# Changing a minibinder against an archaeal haloacid dehalogenase

Target, an archaeal haloacid dehalogenase: MSEAVIFLVDGKMSEIVGRIKDRYALLEKIESVIPGFRGYKEKEIRRESDRLVRDHVYSVLYEAKQYLRDALVPVIEAERREFYPQLNRIIAKLDRLAEQINHADYGYSGFFNAVKIKEPELDLLIEYDYNLISLASDIRNVTLNLKQLAYRKDFNVFGEKLLELESKIARLDEAVIGRERIIRGV

Starting minibinder: DDDDDERREEFKFFMRLLRNNFFTRSAYKRLARAFARQFGAPDGKELRKAFKRFREFYGDDDDDDDRRR

Predicted structure:
Amino acid sequence: MSEAVIFLVDGKMSEIVGRIKDRYALLEKIESVIPGFRGYKEKEIRRESDRLVRDHVYSVLYEAKQYLRDALVPVIEAERREFYPQLNRIIAKLDRLAEQINHADYGYSGFFNAVKIKEPELDLLIEYDYNLISLASDIRNVTLNLKQLAYRKDFNVFGEKLLELESKIARLDEAVIGRERIIRGV
Amino acid sequence: DDDDDERREEFKFFMRLLRNNFFTRSAYKRLARAFARQFGAPDGKELRKAFKRFREFYGDDDDDDDRRR
């Protein structure tokens, strides 16, 4: 009773199977980080799944901000004044982004109440969720590294790390906007 | 002149970092000392006034007049 033999060479069918496997892999990765996440296929779980993702990302960004604040003290004590403008800019961007994510459910009622969401939109939303989670984790790791560098008074690569952090924040901002566009377009 | 403008900009960014962030009590003490080193701050009273927010907010365990009663 296996249909596996039927699909030896059809590139279209192989592509469909590949996309299904990719979605399962992303769902498993999200679930490993966010216990209780069940995706968006069923209407009844959409509000909770959306809240779980946004709360997780917000929590990770809060940790990142704490690491960055911890780095400020040794940066200031070492009189590395050249970093003050960039640090102010980064902190302001993180604050705005975290606040945006925390309150991002404006205009989501159509998404929460839709009878059915098309499979391509579900795939994109899961991809965005994984991307948000990944970028937030990357941001937290960079801010932890900045804290460690500052505590060791090792400022040789500090400026390059700040540029990396700004780039990741910009990518997260773009991903948040993209996610909102998908949700609001259903 | 350029050096004075640069130092004024650095002072603005320093104060913005203090105003826009939340630090532990010991961190505020360290930042107060860093302020004095970097900007030739006035005596300790002026510096403590600038950081008064920390004292009122955290109810610090430093010497204050209330403990003497």
């Amino acid at each position: 009773m296996s249909e596996a033999v039927i699909f030896l060479v059809d590139g279209k069918m192989s592509e469909i199977v590949g996309r299904i496997k990719d979605r399962y892999a992303l769902l498993e990765k999200i679930e490993s980080v966010i216990p209780g996440f069940r995706g968006y296929k069923e209407k009844e779980i959409r509000r909770e799944s959306d809240r779980l993702v946004r709360d997780h990302v917000y929590s990770v960004l809060y940790e990142a901000k704490q690491y960055l604040r911890d780095a400020l003290v040794p940066v200031i004590e070492a009189e590395r004044r050249e970093f003050y403008p960039q640090l102010n800019r980064i902190i302001a961007k993180l604050d705005r982004l975290a606040e945006q994510i925390n309150h991002a459910d404006y205009g989501y009622s159509g998404f929460f109440n839709a009878v059915k969401i098309k499979e391509p939109e579900l795939d994109l939303l899961i991809e965005y969720d994984y991307n948000l989670i990944s970028l937030a984790s990357d941001i937290r790791n960079v801010t932890l590294n900045l804290k460690q560098l500052a505590y060791r008074k090792d400022f040789n690569v500090f400026g390059e790390k700040l540029l990396e952090l700004e780039s990741k924040i910009a990518r997260l901002d773009e991903a948040v906007i993209g996610r909102e566009r998908i949700i609001r377009g259903v | 002149d350029d050096d004075d403008d640069e130092r004024r900009e650095e002072f603005k960014f320093f104060m913005r970092l203090l105003r826009n962030n939340f630090f532990t009590r010991s961190a505020y003490k360290r930042l107060a000392r860093a302020f004095a080193r970097q900007f030739g701050a006035p005596d300790g009273k002026e510096l403590r006034k600038a950081f008064k927010r920390f004292r009122e907010f955290y109810g610090d365990d430093d010497d204050d007049d209330d403990r003497r009663r």

Every structure and binding effect here was predicted computationally, not measured.

## Along the binder's first two helices

The first variant was E10D/F11Q/Q38N. Binder E10 formed a salt bridge with target R81, F11 had no steady contact, and Q38 hydrogen-bonded to the target's Y84, R81 and I76 backbone. The variant was predicted to weaken binding and had no reliable pose. Shorter side chains may have fallen short of their partners.

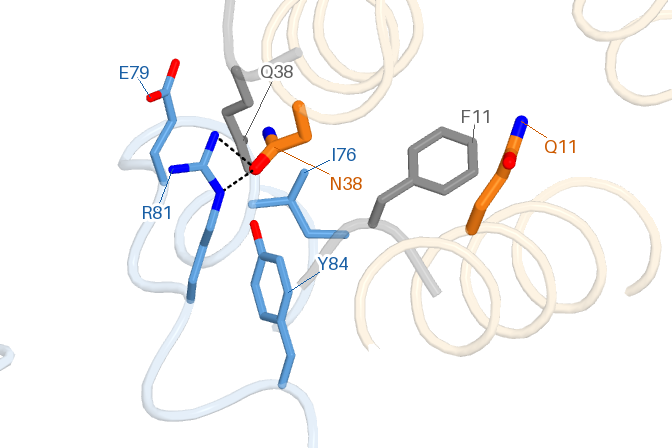
Q38N and F11Q with target I76, E79, R81 and Y84; old side chains are gray, new ones orange and target residues blue. Throughout, dashed lines are the polar contacts of just the one model drawn; the discussion ignores those that don't recur across predictions.

L17P/R37V removed a leucine lying against target L72, Y84, L87 and N88, and an arginine paired with target E79. Binding was predicted to weaken, and the placement became uncertain. Proline probably disturbed helix 1, while valine could not form a salt bridge.

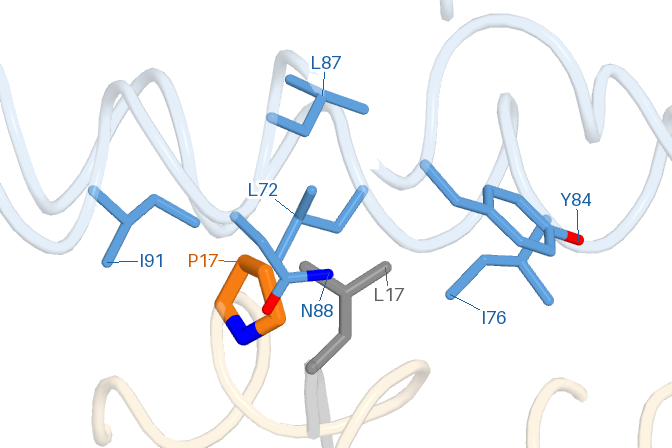
L17P, overlaid on the earlier pose, near target L72, Y84, L87 and N88.

Next came F13Y/A27L/R30Y. F13 rested on target Y84, P85 and N88, A27 grazed target V73, and R30 paired with target E77. This combination was predicted to weaken binding. No trustworthy pose emerged, though losing the charge pair was a plausible cost.

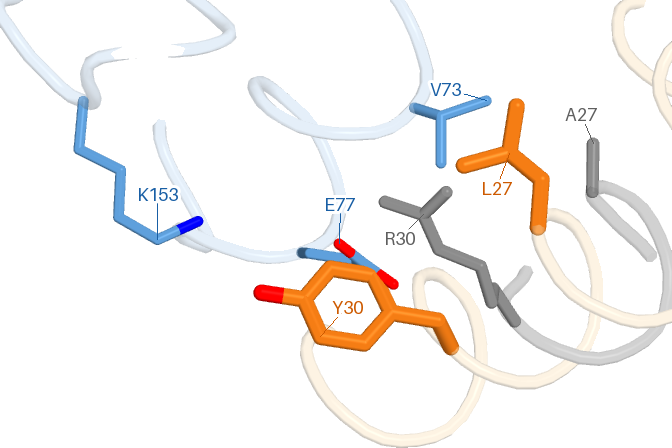
R30Y and A27L, overlaid on the earlier pose, near target V73 and E77.

L31V/A34K altered helix 2, where L31 touched target V73 and I76, and A34 touched target I76 and E77. Predicted binding weakened, with no dependable arrangement. Valine may have left a gap, or lysine may have crowded a close approach.

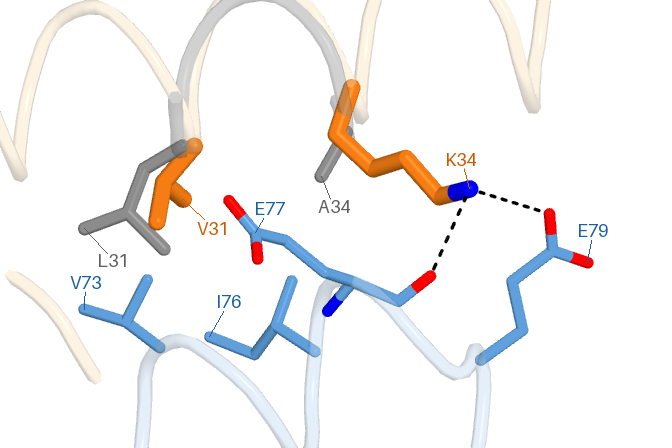
A34K and L31V beside target V73, I76, E77 and E79.

In E10M/N21M/R37D, the outgoing residues contacted target R81, R69 and E79, respectively. The variant was predicted to weaken binding and could not be placed with confidence. It removed the charges behind two salt bridges, and aspartate might have repelled E79.

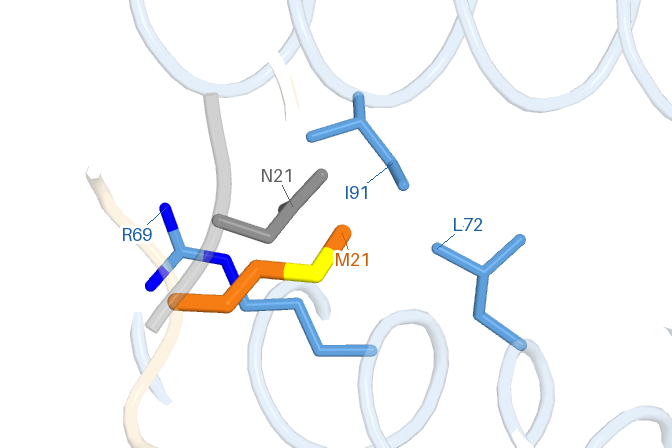
N21M near target R69, L72 and I91.

F13L/A27L replaced the ring against target Y84 and the alanine near target V73. Weaker binding was predicted here too. Without a credible pose, the two leucines' effects could not be separated.

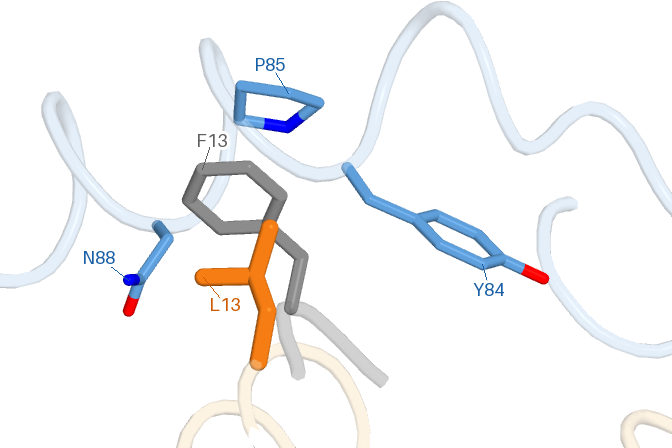
F13L beside target Y84, P85 and N88.

R16Q/L17Q exchanged an arginine that brushed target N88 and the leucine against target L72 and L87. The pair was predicted to weaken binding, leaving the pose unresolved. A polar amide probably suited L17's hydrophobic surroundings poorly.

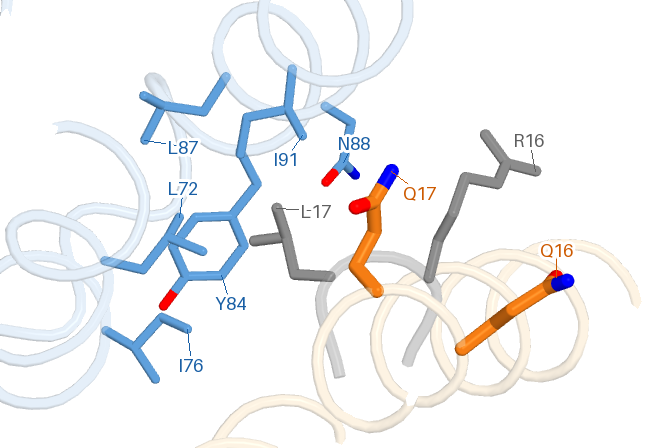
L17Q and R16Q near target L72, Y84, L87 and N88.

E10P/N20S changed the glutamate paired with target R81 and an asparagine without a steady partner. Binding was predicted to weaken, again with uncertain placement. Proline lacks a backbone amide hydrogen and may have distorted helix 1.

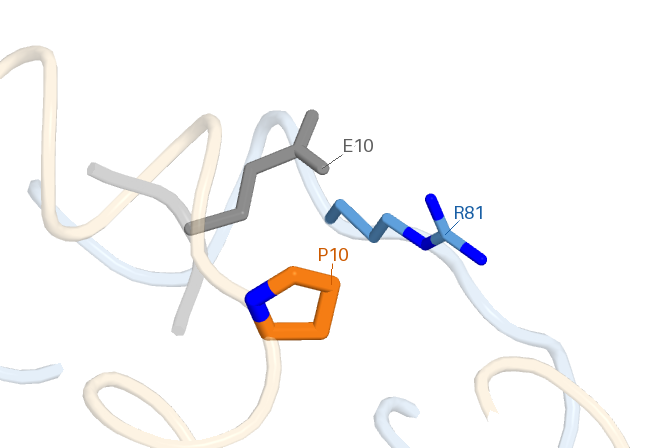
E10P, overlaid on the earlier pose, with target R81.

All these variants were set aside, leaving the starting design as the running best.

## Around the end of helix 1 and the loop

R16N/N21F replaced the arginine near target N88 and a loop asparagine that touched only target R69. It was predicted to strengthen binding and became the running best. N16 hydrogen-bonded to N88, while F21 spread across target K65, R69, L72 and I91. The ring probably suited this surface of hydrophobic residues and long lysine and arginine stems, though either change could have helped. Binder F13 also gained target I76 and L87, while losing P85.

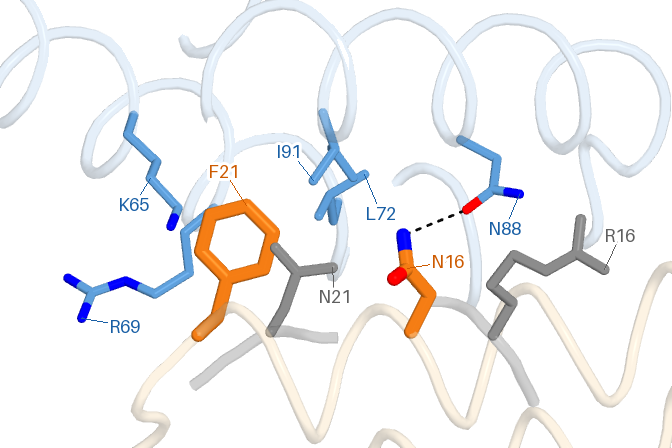
N21F and R16N with target K65, R69, L72, N88 and I91.

L17F/Q38N enlarged the leucine, which now touched only target L72, and shortened the glutamine bonded to target I76, R81 and Y84. The pair was predicted to weaken binding sharply and was dropped. No reliable pose remained; crowding at 17 and lost reach at 38 were both possible causes.

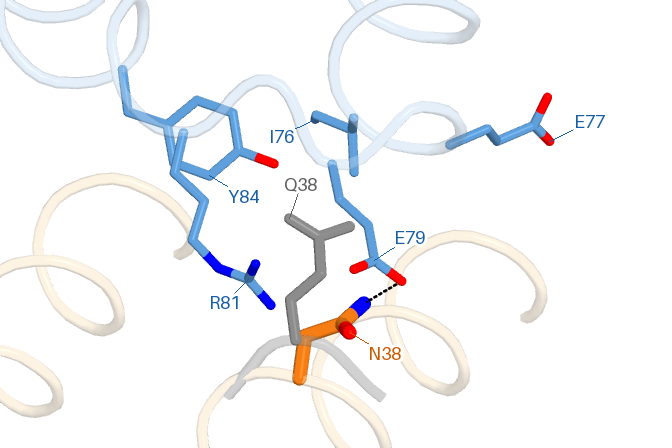
Q38N near target I76, E79, R81 and Y84.

N20R/A27M followed. N20 by then touched target I91 and made a backbone hydrogen bond with target K65, whereas A27 had no steady contact. With binding predicted to strengthen, both changes were kept. R20 retained those contacts, reached target A92 and formed a salt bridge with target D95. M27 lay across target R69, D70 and V73. Both longer side chains apparently covered surface their predecessors could not reach.

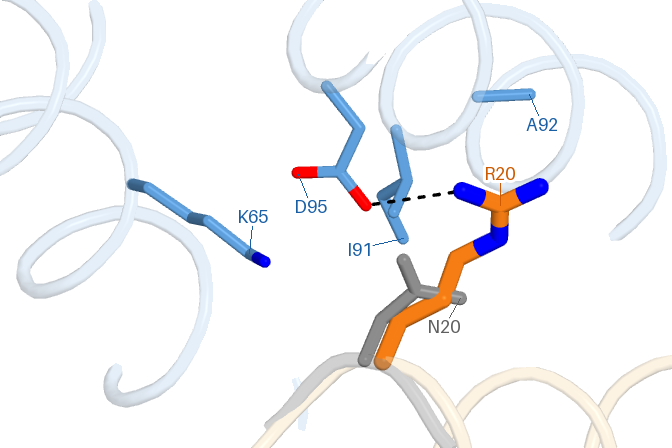
N20R with target K65, I91, A92 and D95.

## Helix 2 beside target I76

A34S/Q38N changed the alanine against target I76 and E77, and the glutamine hydrogen-bonded to target Y84 and the I76 backbone. Predicted binding weakened greatly, no convincing pose was found, and the pair was discarded. Q38N had now appeared in three unfavorable combinations, suggesting that asparagine was too short, although it was never tested alone.

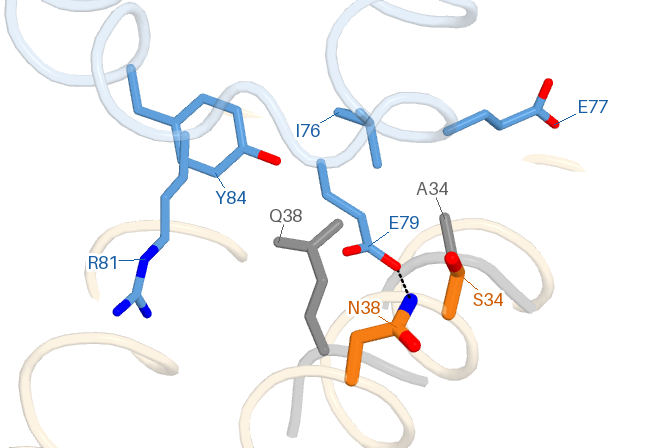
Q38N and A34S near target I76, E77, E79, R81 and Y84.

R30K/Q38I replaced the same glutamine and the arginine paired with target E77. This was predicted to weaken binding substantially, so the running best stood. K30 still touched target V73 and E77 but made no salt bridge, and I38 had no steady contact. Lost polar interactions were the likely cause: isoleucine's side chain cannot hydrogen-bond, and lysine did not reproduce arginine's pairing despite its charge.

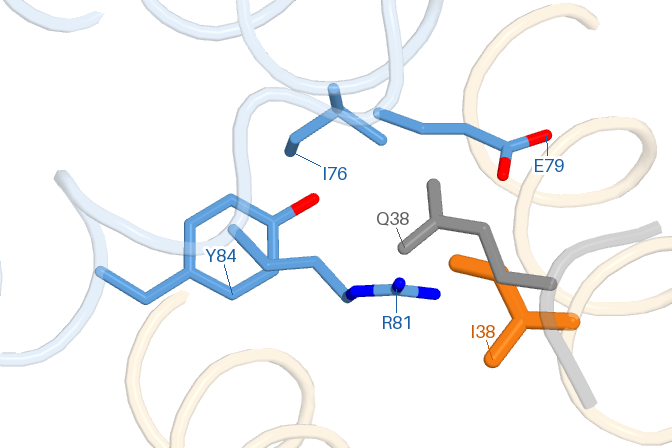
Q38I near target I76, E79, R81 and Y84.

E9R/F11Q/A34S combined changes at two positions lacking steady contacts with one at the alanine against target I76 and E77. It was predicted to strengthen binding and was carried forward. R9 and Q11 had no steady partners, and S34 touched only I76. Elsewhere, binder F14 regained target Y84 and Q38 gained a hydrogen bond to target R81. The new side chains' contacts did not explain the gain, but serine's acceptance here pointed to Q38N as the earlier liability.

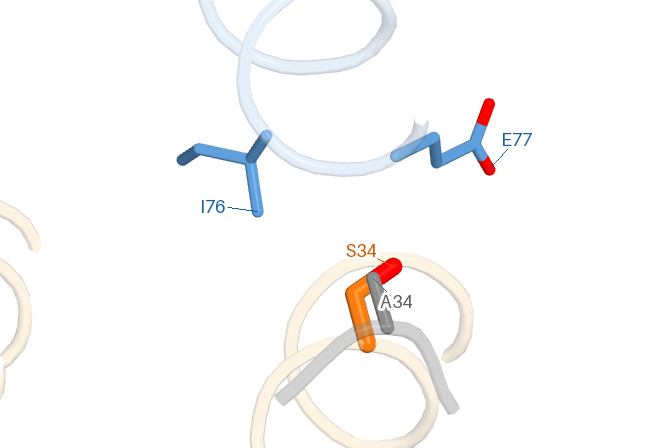
A34S beside target I76 and E77.

## Helix 1 beside target Y84

D3R/E10D changed an aspartate with no steady contact and the glutamate that touched target Y84 and paired with target R81. Binding was predicted to strengthen, making this the running best. D10 touched both residues without the salt bridge, and R3 had no steady partner. Binder R9 now reached target P85, and binder F39 met R81. A small repositioning may have compensated, showing that this design could do without that salt bridge.

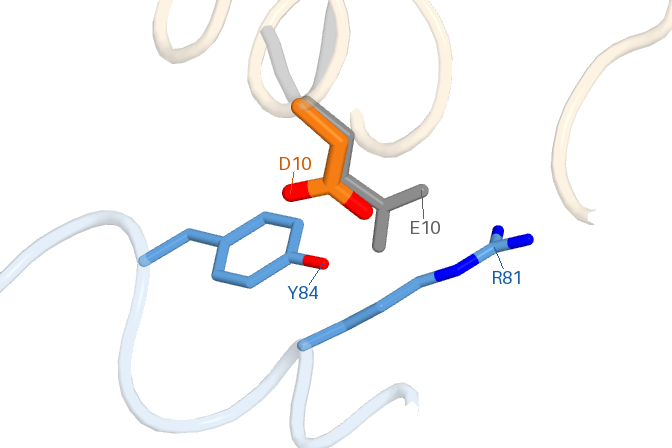
E10D with target R81 and Y84.

F13L/F57Y replaced the ring contacting target I76, Y84, L87 and N88, along with a helix 3 residue lacking steady contacts. The variant was predicted to weaken binding and was not kept. L13 touched Y84, P85 and N88 but lost I76 and L87, while Y57 found no partner. Binder L17 gained contacts, but N16 lost its hydrogen bond to N88. Leucine probably filled this site less well than phenylalanine, consistent with the earlier F13L variant.

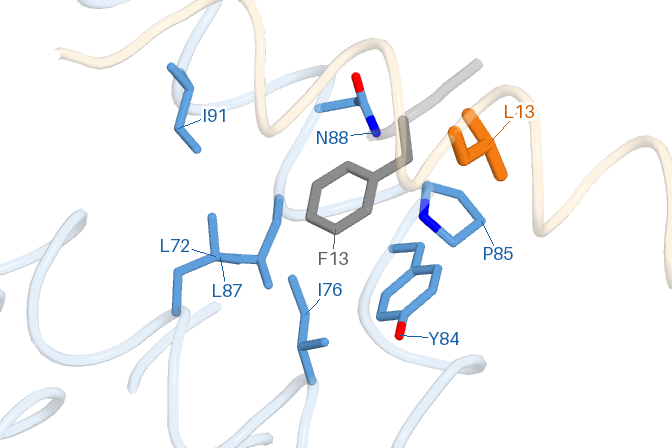
F13L among target I76, Y84, P85, L87 and N88.

## The whole interface

The best design carried D3R/E9R/E10D/F11Q/R16N/N20R/N21F/A27M/A34S. It had a confidently modelled interface and was predicted to bind far more strongly than the start.

Final minibinder: DDRDDERRRDQKFFMNLLRRFFFTRSMYKRLARSFARQFGAPDGKELRKAFKRFREFYGDDDDDDDRRR

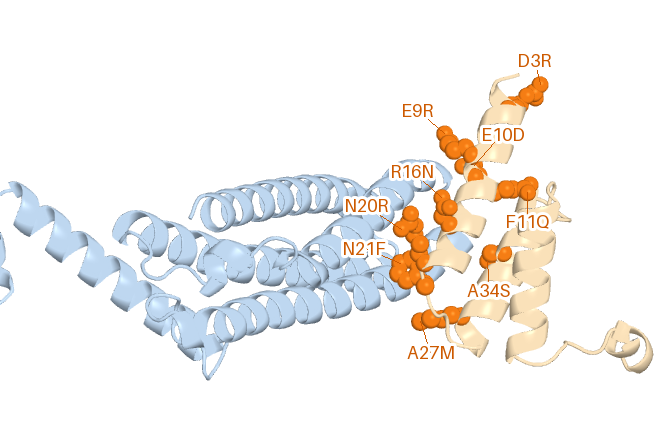
The final complex, with the target pale blue, the binder pale orange and changed side chains as orange spheres.

Because changes came in groups, the lessons for single positions remained inferences. The predictions favored hydrophobic cover for target L72, V73, I76, Y84, L87 and I91, supplied by phenylalanines at binder positions 13, 14 and 21, leucines at 17 and 31, and methionine at 27. Around this core, they favored binder arginines at 20, 30 and 37 facing target D95, E77 and E79, and asparagine at 16 facing target N88. Binder Q38 stood out, apparently having the length and amide needed to bond with target I76, R81 and Y84.

The predictions favored keeping binder position 34 small and avoiding proline in helix 1, asparagine or isoleucine at 38, leucine or tyrosine at 13, and polar or bulkier replacements for L17.